The site on this target posed a mixed chemical problem. Acidic side chains lay close to greasy and aromatic ones, with a few basic residues among them. A binder therefore had to pair charges and bury nonpolar surface within the same small footprint. The target was the ribosomal protein bS18-alanine N-acetyltransferase from Actinomycetes, an enzyme that acetylates the N-terminal alanine of a ribosomal protein. The binder was a nanobody. All structures and outcomes described here were computed, not measured, and could be mistaken.

Target sequence: MNIRDAEPADLDAIWEIERAVFGAEAWSREMMREELHADHRRYVVLVDEADEVRGYAGLLVIGDESDIQTIAVDPGTRGGGCGRALMNTLLDTAAERGATQTFLEVRADKPVPRALYASLGFAEIGIRPRYYQPDDVDAIVMRLDMKERR

Starting nanobody: QVQLVESGGGSVQAGGSLRLSCAASGRYINRLSMAWFRQAPGKERENVAVIKAHGNEAYYAESVKGRFTISRDNAKNTVYLQMNSLKPEDTAVYYCAAWYRFRRGGGSLLGTLYWGQGTQVTVSS

Computed backbone of the complex, before any changes:
């Protein structure tokens, strides 16, 4: 498994994972295409030895702040550390571009991603009540102070 | 949808001052992160300052630190850029930009920045 910059040709593979992972919350194909071409972003893909896309993540950096725009690993992909590897790639980029803080949101009912982010040094700073619909789940807003990154 | 309208540009002698304004309209505009960017002829658009959605914390590019101040008036939904000690190299079109933090979960807000039309600043030596 390797991580490389996302390319326009990766769009369909990325979007298939997006739909599988996020369901009703998935971005449209057009929204994903716009993100892959937008300024102030870095999108990366996780690929296997055959260069098949198994995951992706995207970062926005403006000034001293960055946001994890999205992160997903294909449900069929197994083996620990894929999510962490994607996160570390984005956090390295955020640091290189001068970010001192990184933000993300995560569903309250997803303990594995929440534990991953906490282990990297993210702290919960707030909630958006009943943000995810129709299942009525809170979004947890998390912040990493980059100097406290683990 | 968010709309951003810049004003306050113009011509000034080196060492002078200008104050730019960016009036925002739309839903939940007090939750926006907002920034000023500039683009000089033949150069890429660069971030100048950011005002954070929470409170009055601000970021400045090194080239303007100590000379420029970004501020927000939430009652008027307006962000300001006070530019002091202006130099010819500050000559550019200045753009207001804004974004919501996090757009997943049914929301239709794209991950794209909202941009104003730009206002010209010209600093003569």
């Amino acid at each position: 498994m390797n991580i490389r910059d996302a390319e326009p040709a990766d769009l369909d593979a990325i979007w298939e994972i997006e739909r599988a992972v996020f369901g009703a919350e998935a971005w449209s194909r057009e929204m994903m295409r716009e993100e892959l071409h937008a300024d102030h972003r870095r999108y990366v893909v996780l690929v296997d030895e055959a260069d098949e896309v198994r995951g992706y993540a995207g970062l926005l950096v403006i000034g001293d702040e960055s946001d994890i725009q999205t992160i997903a690993v294909d449900p069929g992909t197994r083996g620990g550390g894929c999510g962490r590897a994607l996160m570390n790639t984005l956090l390295d980029t955020a640091a290189e571009r001068g970010a001192t803080q990184t933000f993300l949101e995560v569903r309250a009912d997803k303990p594995v991603p929440r534990a991953l982010y906490a282990s990297l040094g993210f702290a919960e700073i707030g909630i958006r009540p009943r943000y995810y619909q129709p299942d009525d789940v809170d979004a947890i807003v998390m912040r990493l102070d980059m100097k406290e990154r683990r | 949808q968010v709309q951003l309208v810049e004003s306050g540009g113009g011509s000034v002698q080196a060492g002078g001052s200008l104050r730019l304004s960016c009036a925002a309209s739309g839903r939940y505009i007090n939750r926006l992160s907002m920034a000023w960017f500039r683009q000089a002829p033949g150069k890429e658009r660069e971030n100048v300052a950011v005002i954070k959605a929470h409170g009055n914390e601000a970021y400045y590019a090194e080239s303007v630190k100590g000379r420029f101040t970004i501020s927000r008036d939430n009652a008027k939904n307006t962000v300001y850029l006070q530019m002091n000690s202006l130099k010819p190299e500050d000559t550019a079109v200045y753009y207001c930009a804004a974004w919501y933090r996090f757009r997943r979960g049914g929301g239709s807000l794209l991950g794209t920045l909202y941009w104003g039309q730009g206002t010209q600043v010209t600093v003569s030596s």

Residues were numbered straight along each chain, not by an antibody scheme. In the starting model, the binder's third loop (CDR3) did most of the work. Its R101 paired with the target's E65 and D67, its R104 with E18, and its F102 and W99 covered nonpolar surface. K52 in the second loop (CDR2) faced D64 and E65. Each candidate below was built from the best design so far.

The first candidate carried V50M/Y59R, both in CDR2. V50 had only grazed the target's I62 and G63, while Y59 had lain against G63 and D64. Predicted binding was weaker, and the best design so far stayed as it was. The model gave no dependable placement for the new side chains, so the contacts did not explain the drop.

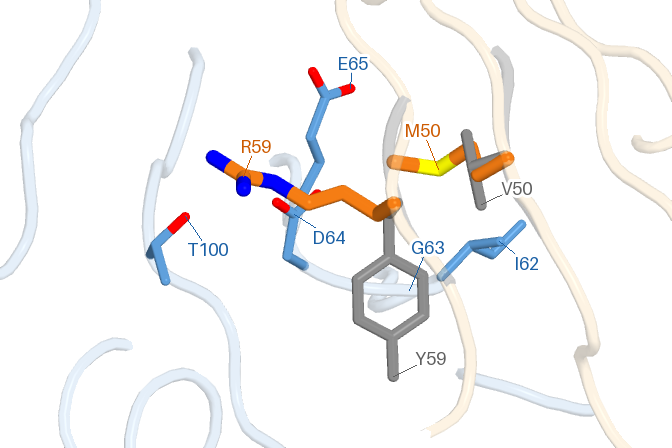
Close-up of V50M/Y59R, with old side chains in gray, new ones in orange and target residues I62, G63, D64, E65 and T100 in blue. Each close-up shows one of several predicted models, with close polar atoms joined by dashes; a bond that most other predictions lack is treated as absent in the text.

The next candidate tested F102G in CDR3. F102 had packed against the target's F103, L104, E105 and V141, and its backbone had hydrogen-bonded to R128. Predicted affinity was higher, and the swap was carried forward. G102 kept only a backbone hydrogen bond, now to D67, and the whole pose shifted. The binder's R103 took over the salt bridge to E18 and the packing on F22 from R104, while R31 settled on R128. The gain probably came from this rearrangement, since glycine itself offered little.

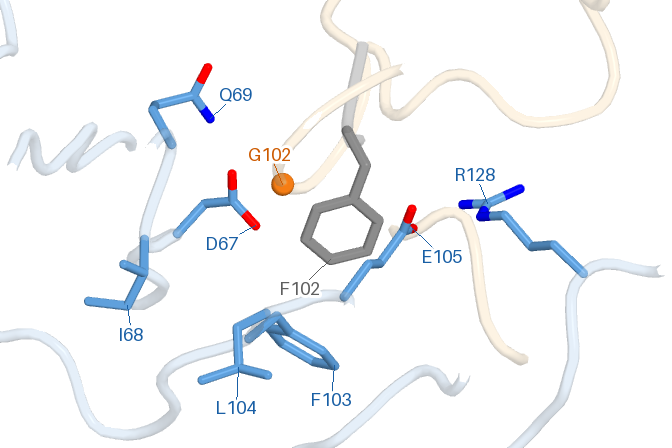
Close-up of F102G beside the target's D67, F103, L104, E105 and R128.

R103F followed. In the shifted pose, R103 had formed a salt bridge with E18, packed on F22, W27 and T70, and hydrogen-bonded to T70 and the backbone of E25; its own backbone had bonded to Y131. The candidate came out far behind in the prediction and was dropped. No reliable pose emerged. Phenylalanine has no charge to offer E18, which may account for the loss.

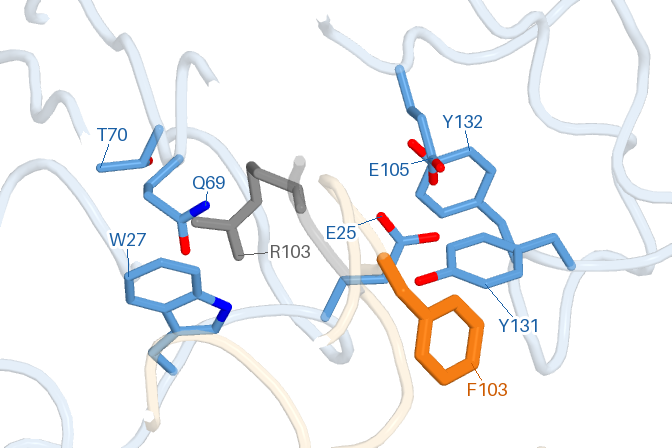
Close-up of R103F beside the target's E25, W27, T70, Y131 and Y132.

Y100D/R103G altered two CDR3 positions. Y100 had made slight contact with the target's D67 and Q69, and R103 had held the network just described. Computed binding went down, and neither swap was kept. D100 gained a salt bridge with R128 but sat near the like-charged E105, and G103 only brushed E105 and Y131. R104 moved in to pair with E18 and pack on F22 and W27, yet this did not make up the difference. The likeliest reason was the loss of one of two neighboring positive charges, though the swaps were not tested apart.

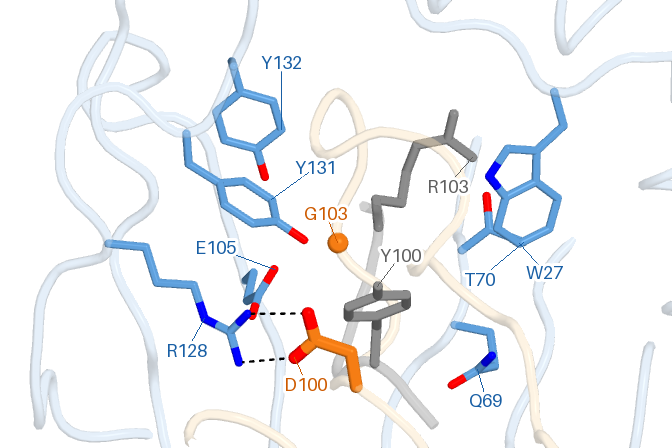
Close-up of Y100D/R103G beside the target's W27, T70, E105, R128 and Y131.

W99V/R101W also fell in CDR3. W99 had packed on the target's L60 and I62; R101 had paired with E65 and lain against D67 and F103. This candidate ranked far lower in the prediction, leaving the best design unchanged. No trustworthy contacts could be read. Tryptophan cannot replace arginine's charge beside E65, a plausible cause, but valine's smaller size at 99 may have contributed.

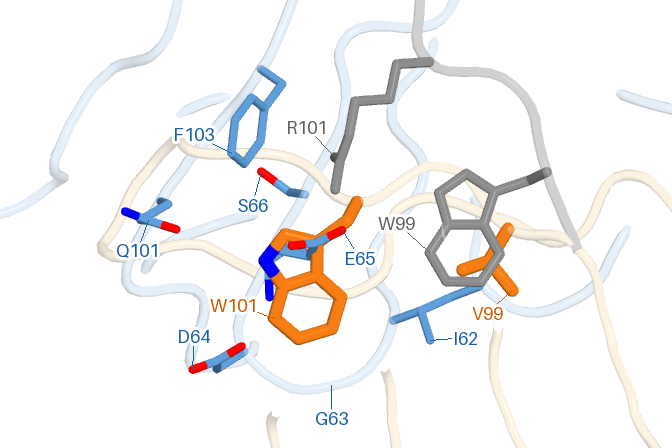
Close-up of W99V/R101W beside the target's I62, E65, Q101 and F103.

K52N was a single swap in CDR2, where K52 had formed a salt bridge with D64 and packed on E65. Predicted binding was much weaker, and lysine stayed. The new pose was too uncertain to interpret. Asparagine is much shorter than lysine and perhaps could not reach the same surface.

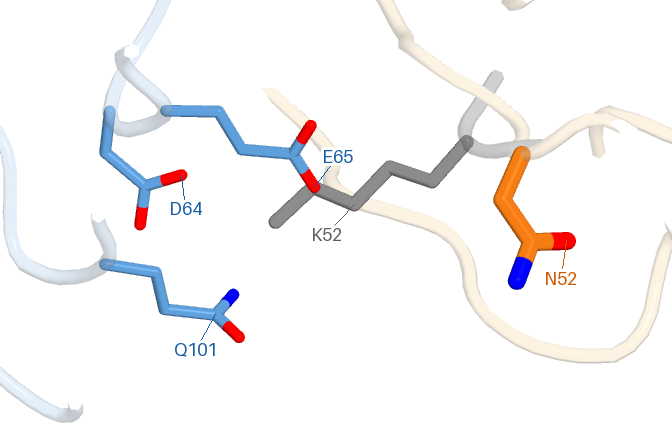
Close-up of K52N beside the target's D64, E65 and Q101.

K52Y/L113E returned to position 52 and added one near the end of CDR3. K52 still touched D64 and E65, and L113 had packed on the target's R41 and I62. Predicted affinity was far higher, and both swaps were carried forward. The Y52 side chain hydrogen-bonded to the backbone of I62, D64 and E65 and packed on E65, while E113 formed a salt bridge with R41. Nearby, T112 hydrogen-bonded to E34 instead of E35 and gained a backbone bond to R41. Tyrosine's size and polarity and glutamate's opposite charge to R41 both suited their surroundings, but the pair was not separated.

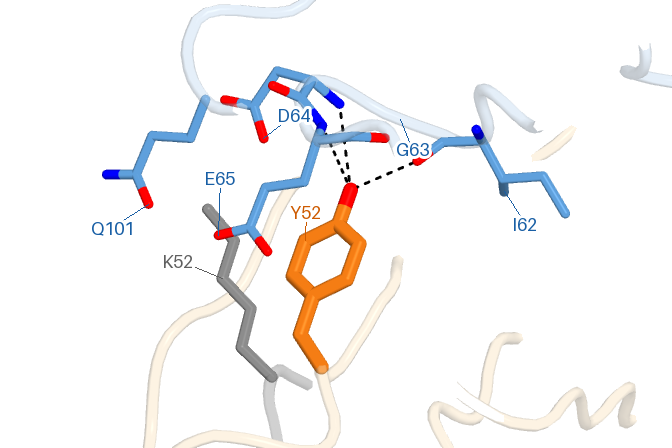
Close-up of K52Y, from the K52Y/L113E candidate, beside the target's I62, G63, D64 and E65.

G102F/G106E changed two CDR3 glycines, neither of which had a steady contact with the target. The candidate came out ahead in the prediction and became the best design so far. F102 again packed on F103, L104, E105 and V141, and E106 just touched Y131. R103 gained packing on M31 and lost it on W27. The aromatic ring probably suited this largely nonpolar patch, although the same residue had been better absent in the original setting, and the share due to G106E is unknown.

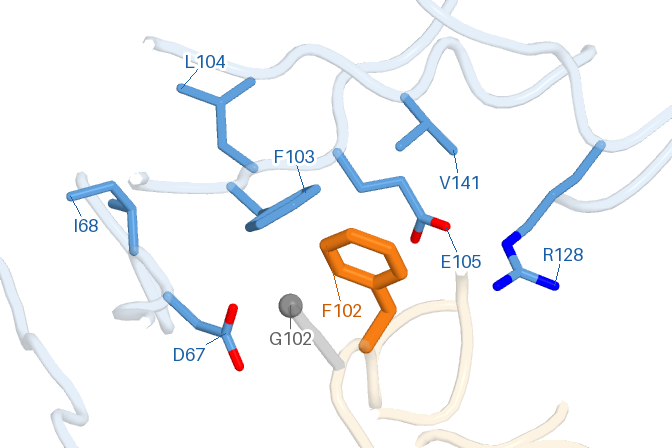
Close-up of G102F, from the G102F/G106E candidate, beside the target's F103, L104, E105 and V141.

Y59K/T112I paired a CDR2 swap with a CDR3 one. Y59 had packed on G63 and D64; T112 had hydrogen-bonded to E34 through its side chain and to R41 through its backbone. Computed binding went down sharply, and neither swap was kept. The new pose could not be trusted. Isoleucine's side chain cannot hydrogen-bond to E34, a possible factor, but the effect of each swap remained unresolved.

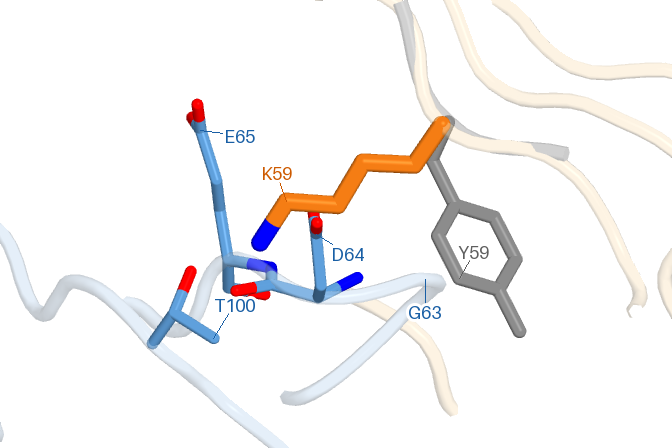
Close-up of Y59K, from the Y59K/T112I candidate, beside the target's G63, D64 and E65.

R101G/T112I removed an arginine that had paired with E65 and D67 and packed on D67 and F103, and again replaced T112, with its bonds to E34 and R41. It ranked far lower in the prediction and was set aside. No firm placement was available. Glycine leaves those two acids without a charged partner, which probably hurt, though T112I may have added to the loss.

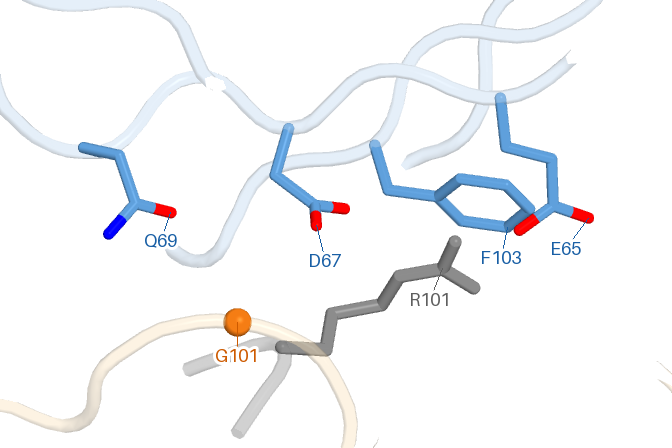
Close-up of R101G, from the R101G/T112I candidate, beside the target's E65, D67 and F103.

W99F/L110K came next, both in CDR3. W99 had packed on L60 and I62, and L110 had lightly touched M31. Predicted binding was far weaker, so the best design held. F99 kept I62 but lost L60, and K110 merely grazed E34. H54 gained contacts with E65, but R103 lost its salt bridge to E35 and T112 its bond to E34. Phenylalanine's smaller ring system may have covered too little surface, with L110K an unseparated second suspect.

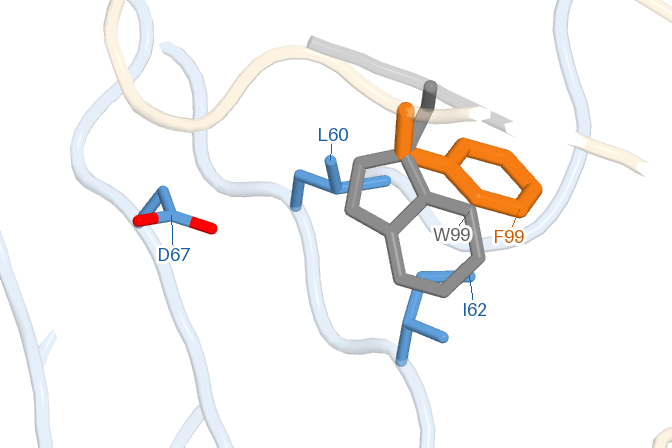
Close-up of W99F, from the W99F/L110K candidate, beside the target's L60, I62 and D67.

Y52N/T112V replaced the tyrosine that had bonded to the backbone of I62, D64 and E65, along with T112 and its bonds to E34 and R41. The candidate fell far behind in the prediction and was not adopted. Its pose was unreliable. Asparagine is smaller than tyrosine and lacks its ring, which may explain part of the fall; valine's inability to hydrogen-bond through its side chain could explain another.

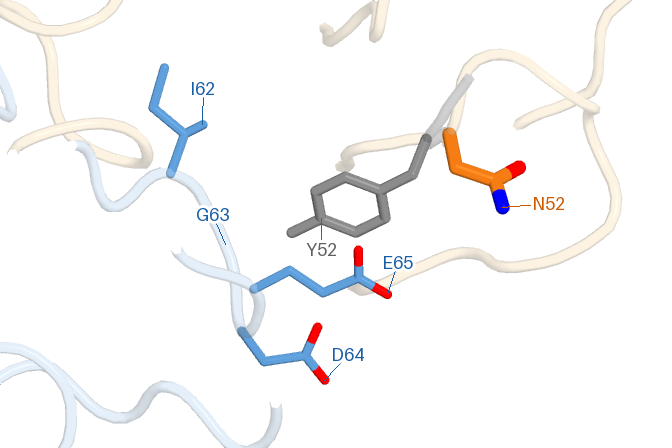
Close-up of Y52N, from the Y52N/T112V candidate, beside the target's I62, G63, D64 and E65.

R31D/W99F joined a first-loop (CDR1) swap to one in CDR3. R31 had hydrogen-bonded to Y131 while sitting near the like-charged R128; W99 had packed on L60 and I62. Predicted affinity was much lower, and both original residues stayed. D31 made no lasting contact, whereas F99 still covered L60 and I62 and also reached H40. The visible contacts did not account for so large a drop.

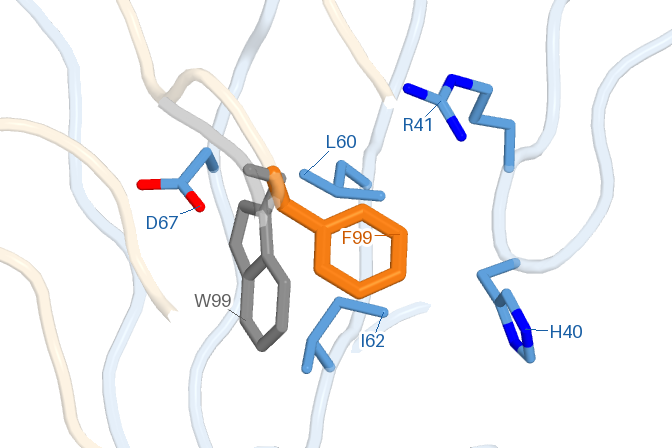
Close-up of W99F, from the R31D/W99F candidate, beside the target's H40, L60 and I62.

R31D/E113I combined the same CDR1 swap with the loss of E113, which had paired with R41. Computed binding dropped steeply, and the candidate was rejected. D31 again found no steady partner, and I113 packed on H40. R103 also lost its salt bridge to E35. Losing the opposite charge beside R41 probably mattered, but R31D could not be ruled out.

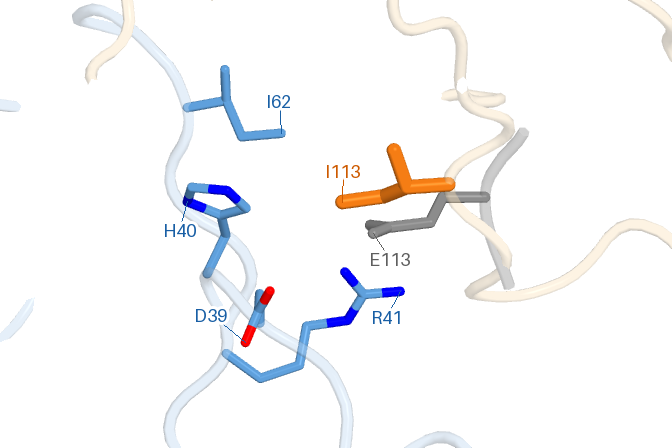
Close-up of E113I, from the R31D/E113I candidate, beside the target's D39, H40, R41 and I62.

V50I/R101W changed V50, which had barely met I62 and G63, and R101, which had paired with E65 and D67. The candidate ranked far lower in the prediction, and the best design was unchanged. No confident contacts resulted. The loss of positive charge at 101 was the likelier cause, though V50I was not tested alone.

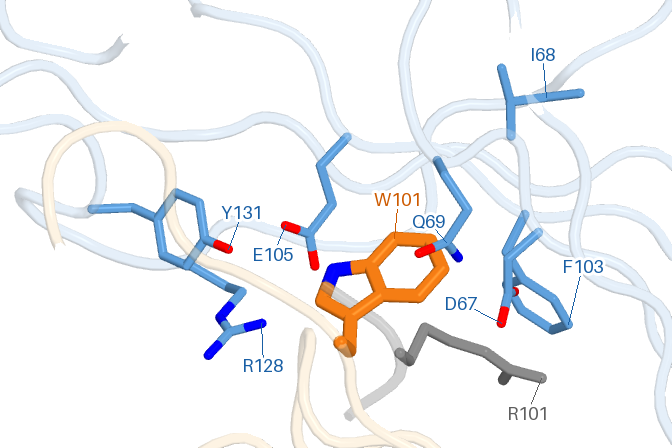
Close-up of R101W, from the V50I/R101W candidate, beside the target's D67, F103, E105 and R128.

V50P altered only that CDR2 position, with its faint contacts to I62 and G63. Predicted binding was far weaker, and valine was retained. The pose was not dependable, and such light contacts could not explain the size of the loss. Proline's rigid backbone may have disturbed the loop.

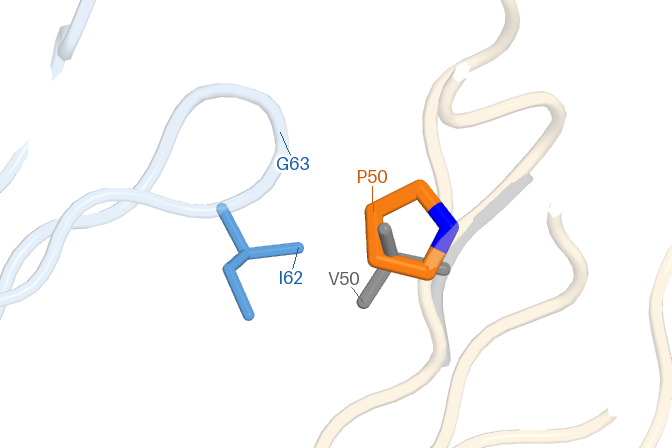
Close-up of V50P beside the target's I62 and G63.

The overall best was the G102F/G106E candidate. It differed from the starting nanobody by K52Y, G106E and L113E, with F102 restored, and its predicted binding was far stronger than the start's.

Final design: QVQLVESGGGSVQAGGSLRLSCAASGRYINRLSMAWFRQAPGKERENVAVIYAHGNEAYYAESVKGRFTISRDNAKNTVYLQMNSLKPEDTAVYYCAAWYRFRRGEGSLLGTEYWGQGTQVTVSS

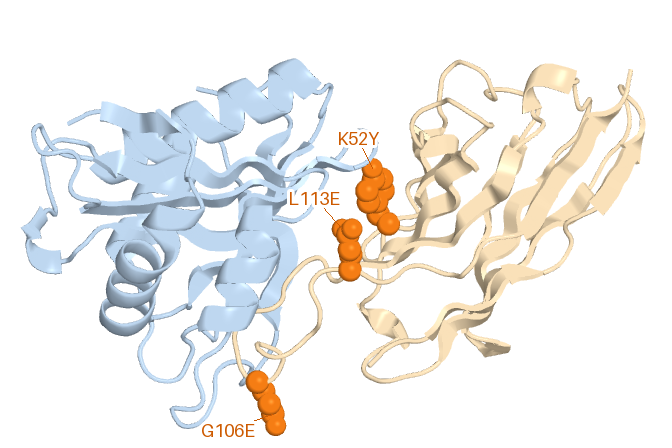
The whole final complex, with the target in pale blue, the binder in pale orange and the side chains that differ from the start as orange spheres.

Overall, the predictions favored a binder that set positive charge against the target's acids and aromatic rings against its nonpolar patches. Arginine at 103 had the clearest support, because phenylalanine alone there was far worse. Arginine at 101 was favored beside E65 and D67, and R104 held E18 in the final model but was never varied. Position 52 called for a large side chain that could also hydrogen-bond: asparagine failed alone, and tyrosine did well alongside L113E. Glutamate at 113 suited R41, with similar doubt. Tryptophan at 99 and threonine at 112 were best left alone, though every swap there came with another. Phenylalanine at 102 depended on its setting, since removing it helped once and restoring it with G106E helped later. The predictions advised against proline at 50, and against giving up positive charge at 101 or 103.